User: The target is Ribonuclease 3 from Bacillota.

Target sequence: MELGELEAKAGYAFKNRELLLTALTHSSYSNEYSKKRGDIGFNERLEFLGDAVLELVTSQFLFENNPDMPEGSMSKMRAAMVCEPSLAFCARELGLGGFLRLGKGEDMTGGRNRDSILSDAFEALIGAIYLDGGLGEAQQFIHTRALSKLNEARMFKDSKTMLQEITQERFHCMPDYVLLKEEGPAHMRRFTVEVHIAGKPFAVGVGTSKKGAEQEAARKAVKQLQEGSGDHVPEKH

Starting nanobody, numbered sequentially along the chain: QLQLVESGGGLVQAGGSMRLSCAASRNIILLTMGWHRQAPGKQRELVAKIVWDYTKYADSVKGRFTISRDNTKNTVYLQMNSLKVEDTAVYYCAAGDFIRKRDYWGQGTQVTVSS

In silico complex, binder last:
């Protein structure tokens, strides 16, 4: 593993390479090798910090570039930009999987290409850059290696499209969106939409428009189905 | 690097309807998409814009025009209803890229509203 190669791809050269190595270390590696090699740090605390830095930088970017956009819309857009699939895509563009330290079991089960592991490592890398080089360097990395890549991604899909593909493949049906209620004054309208899959209620979304509420319901449904939670379909009553 | 191609313009009677389309050469979901127009002898003005789930309209078209998009086709639409002679202009599709600080423009499509 060539850390210098990753630094070149990231556009940042670490002063303290132990931070970089920690960001690249999954807990499975630390668990497997700590007894032999002493206490080996892993990336979860760096991920925690990196999540906050990413949120700040992305929020500032949206705020500065969208002066007319209300907070609710900025929050939804930010969530889409920094979600697990988006960050995993950015990690893949960086080739991050090839630099990860994984335990043997995790590696043999496909961990180097798993969205959750890649996303967490990408956030941990942000946290490491922030600690080593400060907010300006982290901001530069986020802008050039995350935000710019999302606008070029042909694979970025909205939640309704993703849900349609999942339900057609698994259940041979289309999702059905049912407006449960519309309330509030015209300038503060609130829509509640329920998505039905194979005739059963599955998730509820709330938004300031009917389409926004549908996207939120779809987002919740996609997350549940992709995380293997599909065997927890709610009971009817 | 982003190509925008407008279609749907033409001649229409006052009170009529028309839908403009703007096909983009790549993913538009994170871009600010919009329609501007320029009437003879006047400056180009914003008609409508859409970014994520947020839309904004010029006062002169509120209630008559609707901007929308289909992210799976990378296409933005402007539905124009209750057209007036004053809506006669060349209509331009525009895209704003936040990160690159670049704006992209189509070549325009003529809309002519006859009395």
């Amino acid at each position: 593993m060539e850390l210098g190669e990753l630094e070149a791809k990231a556009g940042y050269a670490f002063k303290n390479r132990e931070l970089l190595l920690t960001a690249l270390t999954h807990s499975s590696y630390s668990n497997e090798y700590s007894k032999k090699r002493g206490d080996i740090g892993f990336n979860e605390r760096l991920e925690f910090l990196g999540d906050a830095v990413l949120e700040l930088v992305t929020s500032q970017f949206l705020f500065e570039n969208n002066p007319d956009m209300p907070e609710g819309s900025m929050s939804k857009m930010r969530a889409a930009m920094v979600c697990e699939p988006s960050l995993a895509f950015c990690a893949r563009e960086l080739g991050l999987g090839g630099f990860l330290r994984l335990g043997k079991g995790e590696d043999m089960t496909g961990g180097r290409n798993r969205d959750s592991i890649l996303s967490d490592a990408f956030e941990a890398l942000i946290g490491a850059i922030y600690l080593d080089g400060g907010l300006g360097e982290a901001q530069q990395f986020i802008h050039t290696r995350a935000l710019s890549k999302l606008n070029e991604a042909r694979m970025f899909k909205d939640s309704k499209t993703m849900l349609q593909e999942i339900t057609q493949e698994r259940f041979h049906c289309m999702p059905d969106y049912v407006l449960l209620k519309e309330e509030g004054p015209a300038h503060m309208r609130r829509f509640t939409v329920e998505v039905h899959i194979a005739g059963k209620p599955f998730a509820v979304g709330v938004g300031t428009s009917k389409k926004g509420a549908e996207q939120e319901a779809a987002r919740k449904a996609v997350k549940q189905l992709q995380e293997g939670s599909g065997d927890h379909v709610p009971e009817k009553h | 690097q982003l190509q925008l191609v407008e279609s749907g313009g033409g001649l229409v009677q006052a009170g009529g309807s028309m839908r403009l389309s703007c096909a983009a050469s790549r993913n538009i979901i994170l871009l600010t998409m919009g329609w501007h127009r320029q009437a003879p002898g006047k400056q180009r003005e914003l008609v409508a814009k859409i970014v994520w789930d947020y839309t904004k309209y010029a006062d002169s078209v509120k209630g008559r025009f609707t901007i929308s998009r289909d992210n799976t086709k990378n296409t933005v639409y402007l539905q124009m209803n209750s057209l007036k002679v004053e809506d006669t202009a060349v209509y331009y599709c525009a895209a704003g890229d936040f990160i690159r600080k670049r704006d992209y423009w189509g070549q325009g499509t003529q809309v002519t509203v006859s009395s």

Advisor: All structures and effects of swaps discussed here are computed predictions, not measurements.

User: What does Arg100→Phe in the binder's CDR3 do?

Advisor: It is predicted to diminish binding sharply. Arg100 forms a salt bridge with target Glu152, whereas the variant cannot be placed reliably on the target. The rigid ring may fit poorly, but the cause is uncertain. Arg100 stays.

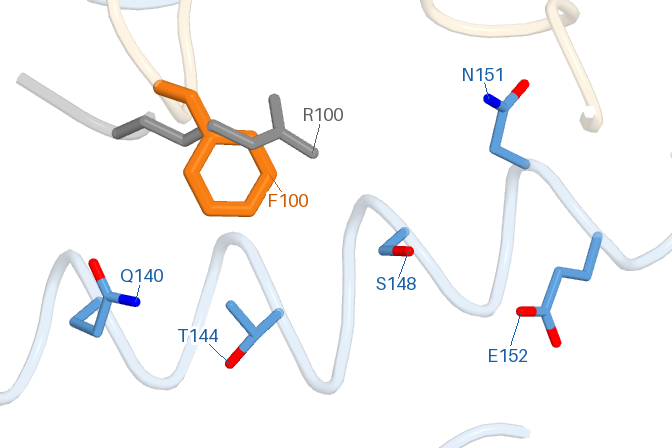
Arg100→Phe near target Ser148, Asn151 and Glu152, with the old side chain gray, the new one orange and target residues blue. The close-ups each come from a single predicted structure, whose polar contacts are dashed; some don't hold up in repeat predictions, and the text doesn't count them.

User: And Trp52→Glu in CDR2?

Advisor: Computed binding goes down steeply, so Trp52 stays. Its ring lies against target Lys76, Met77 and Ala80, and with glutamate no dependable pose emerges. A small charged group probably cannot replace a broad ring on this largely nonpolar surface.

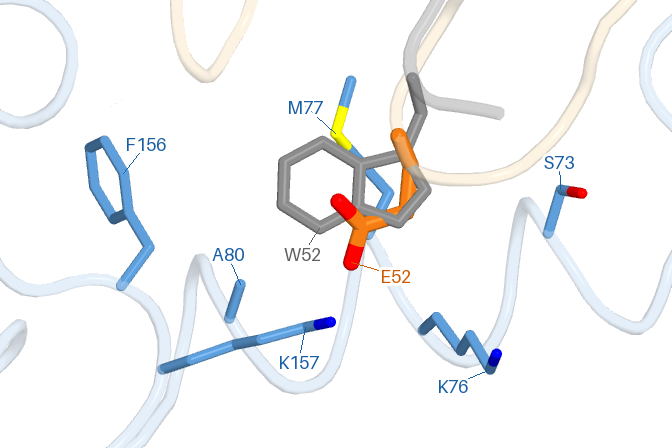
Trp52→Glu with target Lys76, Met77 and Ala80.

User: What about Ile29→Glu in CDR1?

Advisor: Predicted affinity increases, making this the best design so far. Isoleucine touches target Phe156, while glutamate lies against target Arg154 and forms a salt bridge with it. Binder Leu30 also reaches Arg154. The charge pairing seems to outweigh the packing lost by binder Val51 and Ile99.

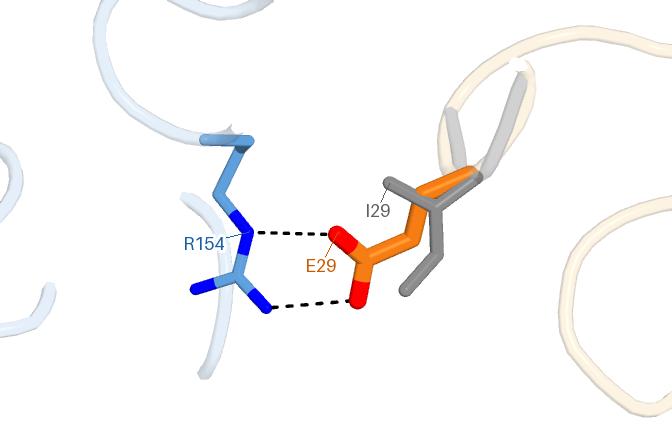
Ile29→Glu with target Arg154, the old binder laid onto the new pose.

User: How does Glu29→Asn fare?

Advisor: It is expected to hurt badly. The salt bridge to target Arg154 disappears, asparagine finds no stable partner, and the pose shifts, with binder Leu30 trading Arg154 for target Asn151. Shorter and neutral, asparagine probably offers neither glutamate's charge pairing nor isoleucine's packing. Glu29 stays.

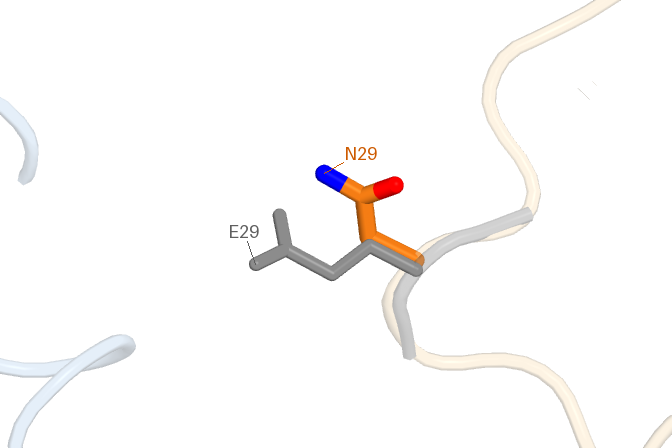
Glu29→Asn, old binder overlaid on the new pose, with no target residue near enough to draw.

User: What happens with Trp52→Tyr?

Advisor: Computed binding is about unchanged, and Trp52 is kept. Tyrosine covers the same target residues, Lys76, Met77 and Ala80, although binder Lys101 loses its hydrogen bond to target Asn65. Either aromatic ring appears to suit this patch.

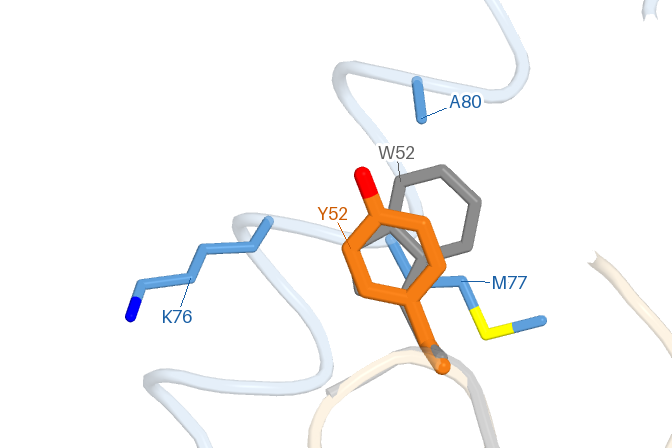
Trp52→Tyr with target Lys76, Met77 and Ala80, old binder overlaid on the new pose.

User: And Asn27→Tyr in CDR1?

Advisor: This swap is predicted to boost binding and is carried forward. Asparagine touches only target Met155. Tyrosine spreads across Asn151, Arg154, Met155 and Met162, and its backbone hydrogen-bonds to Asn151. The ring plausibly supplies a broad face for the flexible methionines to settle against. Elsewhere, binder Leu30 gains packing and a backbone hydrogen bond with Asn151, and framework Thr72 meets target Glu165, while binder Lys101 loses its bond to target Asn65.

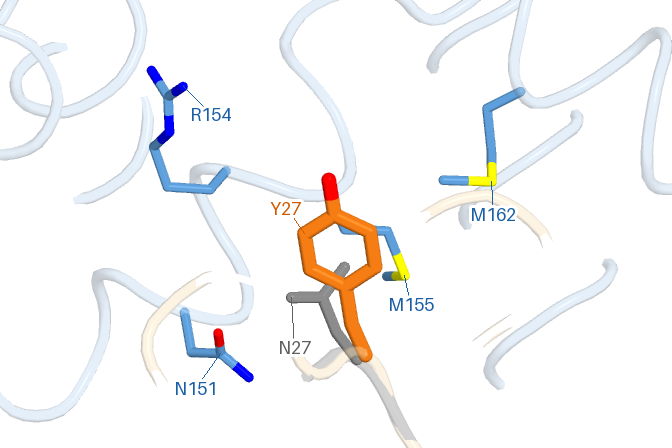
Asn27→Tyr with target Asn151, Arg154, Met155 and Met162, old binder overlaid on the new pose.

User: What does Tyr27→Leu do?

Advisor: Predicted affinity decreases, so Tyr27 stays. Leucine still touches target Asn151 and Met155 but gives up Arg154, Met162 and the backbone hydrogen bond. Binder Leu30 also loses target Met81 and Arg154. Being hydrophobic seems insufficient without the ring's reach.

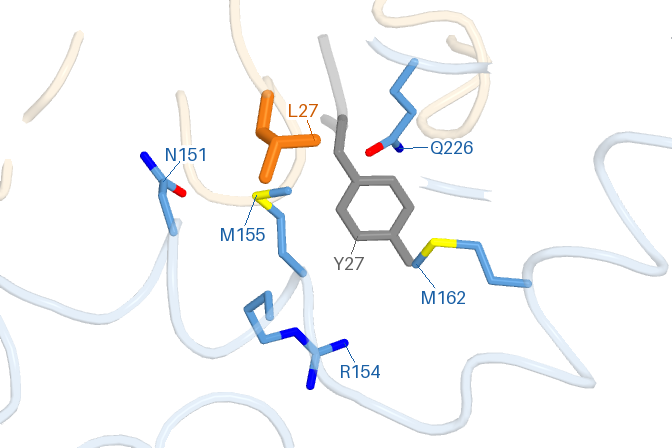
Tyr27→Leu with target Asn151, Arg154, Met155 and Met162.

User: How about Ile28→Leu next door?

Advisor: Predicted affinity holds about level, and Ile28 remains. Both side chains only graze target Asn151, so moving a branch point probably changes little at the interface.

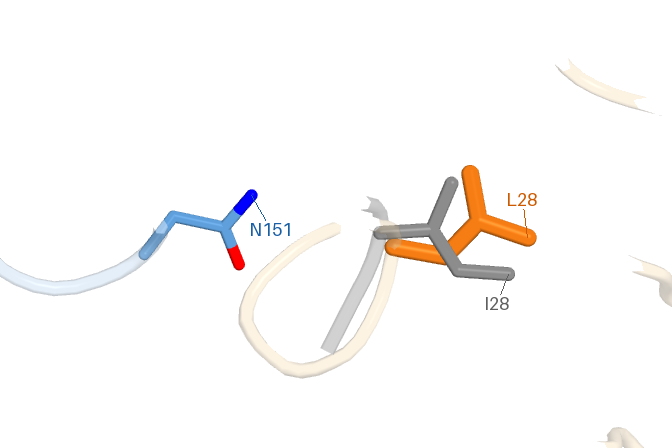
Ile28→Leu with target Asn151.

User: What about Phe98→Gln in CDR3?

Advisor: Computed binding goes up, and Gln98 joins the best design so far. Phenylalanine rests against target Phe61, Asn65, Asn66 and Met77. Glutamine keeps the Phe61 and Asn65 contacts and hydrogen-bonds to Asn66. Both this position and binder Leu30 lose touch with Met77, but an amide may better match the two asparagines at this partly polar site.

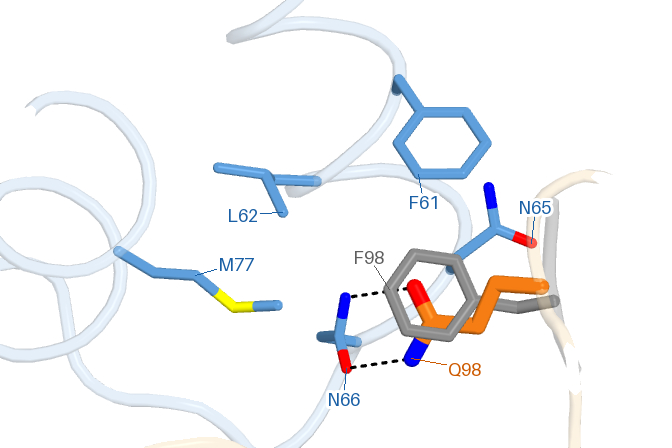
Phe98→Gln with target Phe61, Asn65, Asn66 and Met77.

User: With Gln98 present, what does Tyr27→Asn do?

Advisor: It is expected to hurt. In this design tyrosine touches target Asn151, Arg154, Met155 and Met162 and also hydrogen-bonds to Lys157. Asparagine retains only Met155, and the backbone bonds from binder positions 27 and 30 to Asn151 vanish. Tyr27 stays, and may help seat the surrounding loop.

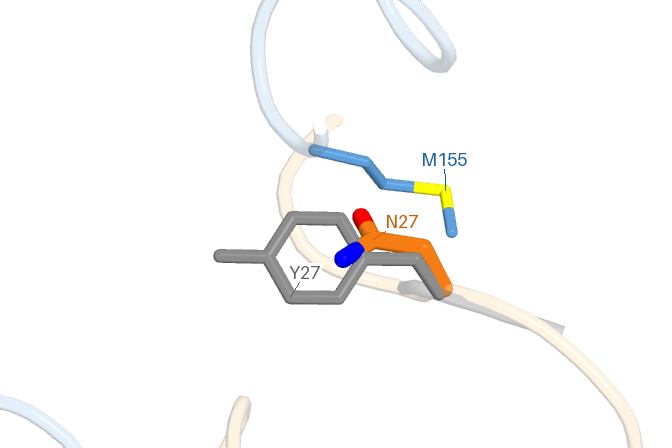
Tyr27→Asn with target Met155, old binder overlaid on the new pose.

User: And Tyr27→Lys?

Advisor: Predicted affinity decreases greatly, and the variant is dropped. Of tyrosine's target partners, lysine keeps only Met155. Asparagine does the same at less cost, which suggests an added penalty for positive charge near target Arg154 and Lys157.

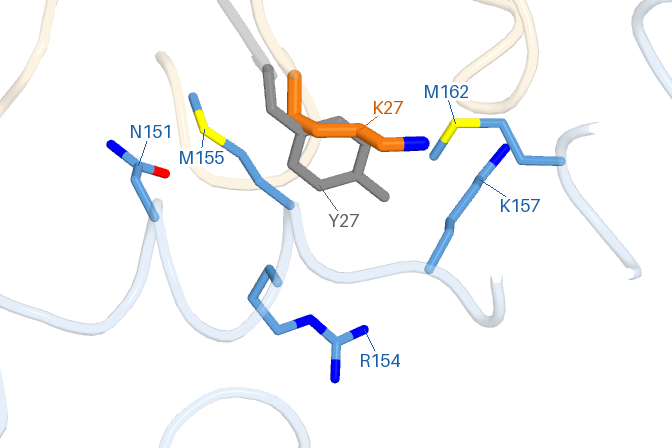
Tyr27→Lys with target Arg154, Met155, Lys157 and Met162.

User: How does Ile99→Ala in CDR3 fare?

Advisor: It is expected to help, and Ala99 is carried forward. Alanine keeps isoleucine's contacts with target Phe61 and Leu147 but loses Ser148, which binder Arg100 now lies against. Binder Leu30 regains target Met77, and Leu31 gains packing against target Asn151 as Tyr27 loses it. The smaller side chain may let neighbouring residues settle closer.

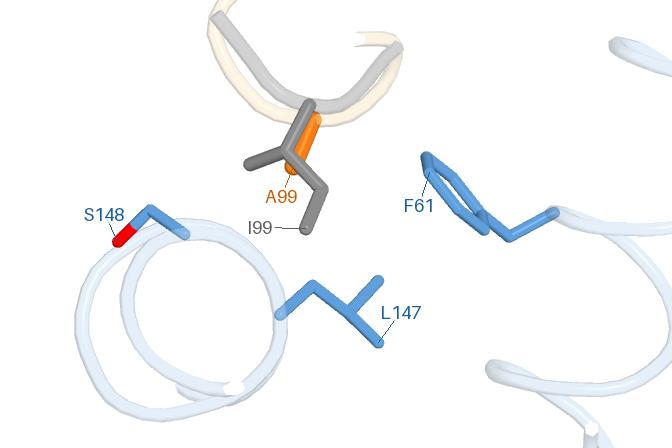
Ile99→Ala with target Phe61, Leu147 and Ser148.

User: What does Tyr27→Asn do alongside Ala99?

Advisor: Computed binding again goes down, so Tyr27 stays. Tyrosine's packing against target Arg154, Met155 and Met162 gives way to glancing contact with Asn151, Arg154 and Met155. Binder Glu29 and Leu30 lose contacts too, and framework Asp70 approaches the similarly charged target Glu169. Gains elsewhere, including a salt bridge from binder Arg100 to target Glu152, apparently do not compensate.

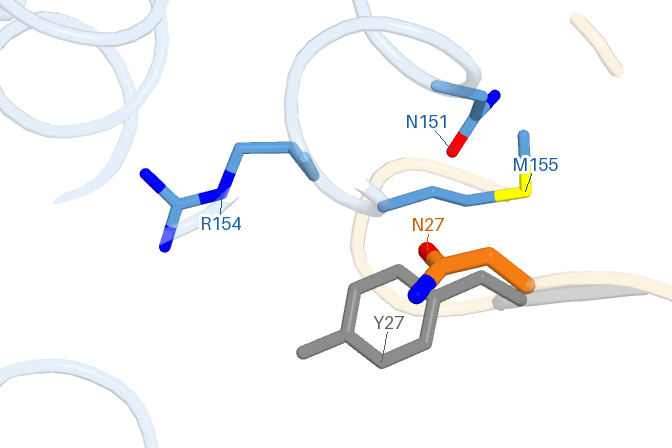
Tyr27→Asn with target Asn151, Arg154 and Met155, old binder overlaid on the new pose.

User: What about Arg100→Leu?

Advisor: Predicted binding is essentially the same, and Arg100 is kept. Here arginine lies against target Ser148 and hydrogen-bonds to its backbone, while leucine merely brushes it. Those contacts seem dispensable. The earlier phenylalanine result may therefore reflect ring shape or the different surrounding sequence; the contacts do not settle which.

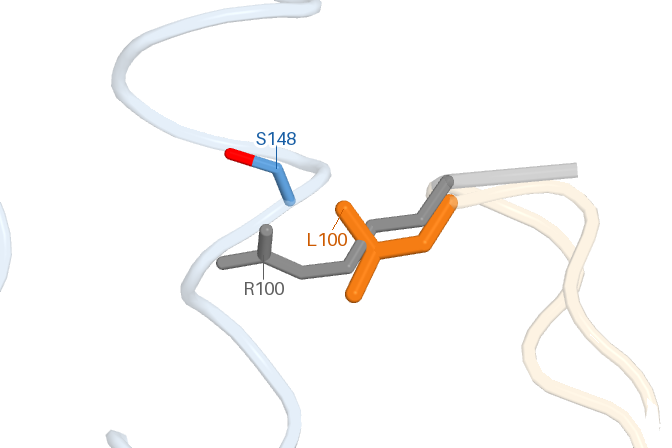
Arg100→Leu with target Ser148.

User: And Ala99→Trp?

Advisor: It is predicted to diminish binding, so Ala99 stays. Tryptophan keeps target Phe61 and Leu147 and adds Met77 and Met81, so the contacts alone do not explain the loss. Since alanine also outperforms isoleucine, bulk here may hinder close seating.

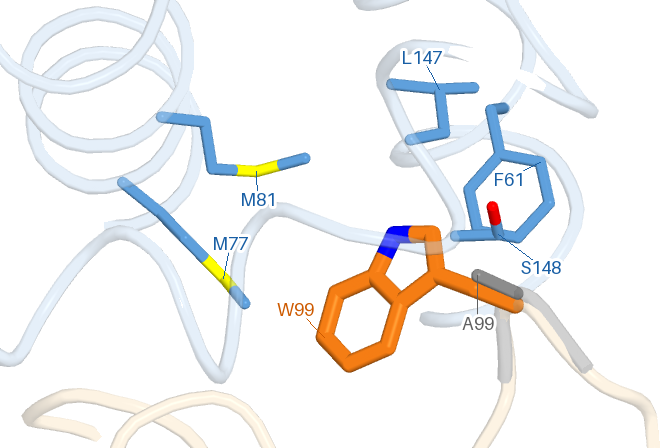
Ala99→Trp with target Phe61, Met77, Met81 and Leu147.

User: Which design is best overall?

Advisor: The one combining Asn27→Tyr, Ile29→Glu, Phe98→Gln and Ile99→Ala. Its predicted affinity increases greatly over the start, and its interface is modelled with confidence.

Its sequence: QLQLVESGGGLVQAGGSMRLSCAASRYIELLTMGWHRQAPGKQRELVAKIVWDYTKYADSVKGRFTISRDNTKNTVYLQMNSLKVEDTAVYYCAAGDQARKRDYWGQGTQVTVSS

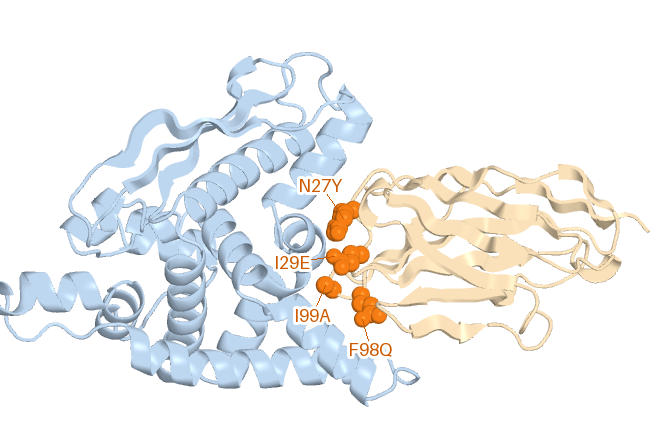
The whole final complex, target pale blue and binder pale orange, with side chains that differ from the start as orange spheres.

User: What does this target want from a binder?

Advisor: In CDR1, the predictions favor tyrosine at 27 across target Arg154, Met155 and Met162, and glutamate at 29 paired with Arg154. The loop's backbone hydrogen-bonds to target Asn151, while binder Leu30, never varied, covers target Met77, Met81 and Leu150.

In CDR2, they favor an aromatic ring at 52, tryptophan or tyrosine, over target Lys76, Met77 and Ala80. Binder Val51, Asp53, Tyr54 and Lys56 add contacts nearby, though no variant tests them. In CDR3, they favor glutamine's amide at 98 beside target Asn65 and Asn66, and a small side chain at 99 against target Phe61 and Leu147. Position 100 accepts arginine or leucine, and 28 accepts isoleucine or leucine.

The choices to avoid, by these predictions, are leucine, asparagine and especially lysine at 27, asparagine at 29, glutamate at 52, bulk at 99 and, at least in the starting sequence, phenylalanine at 100.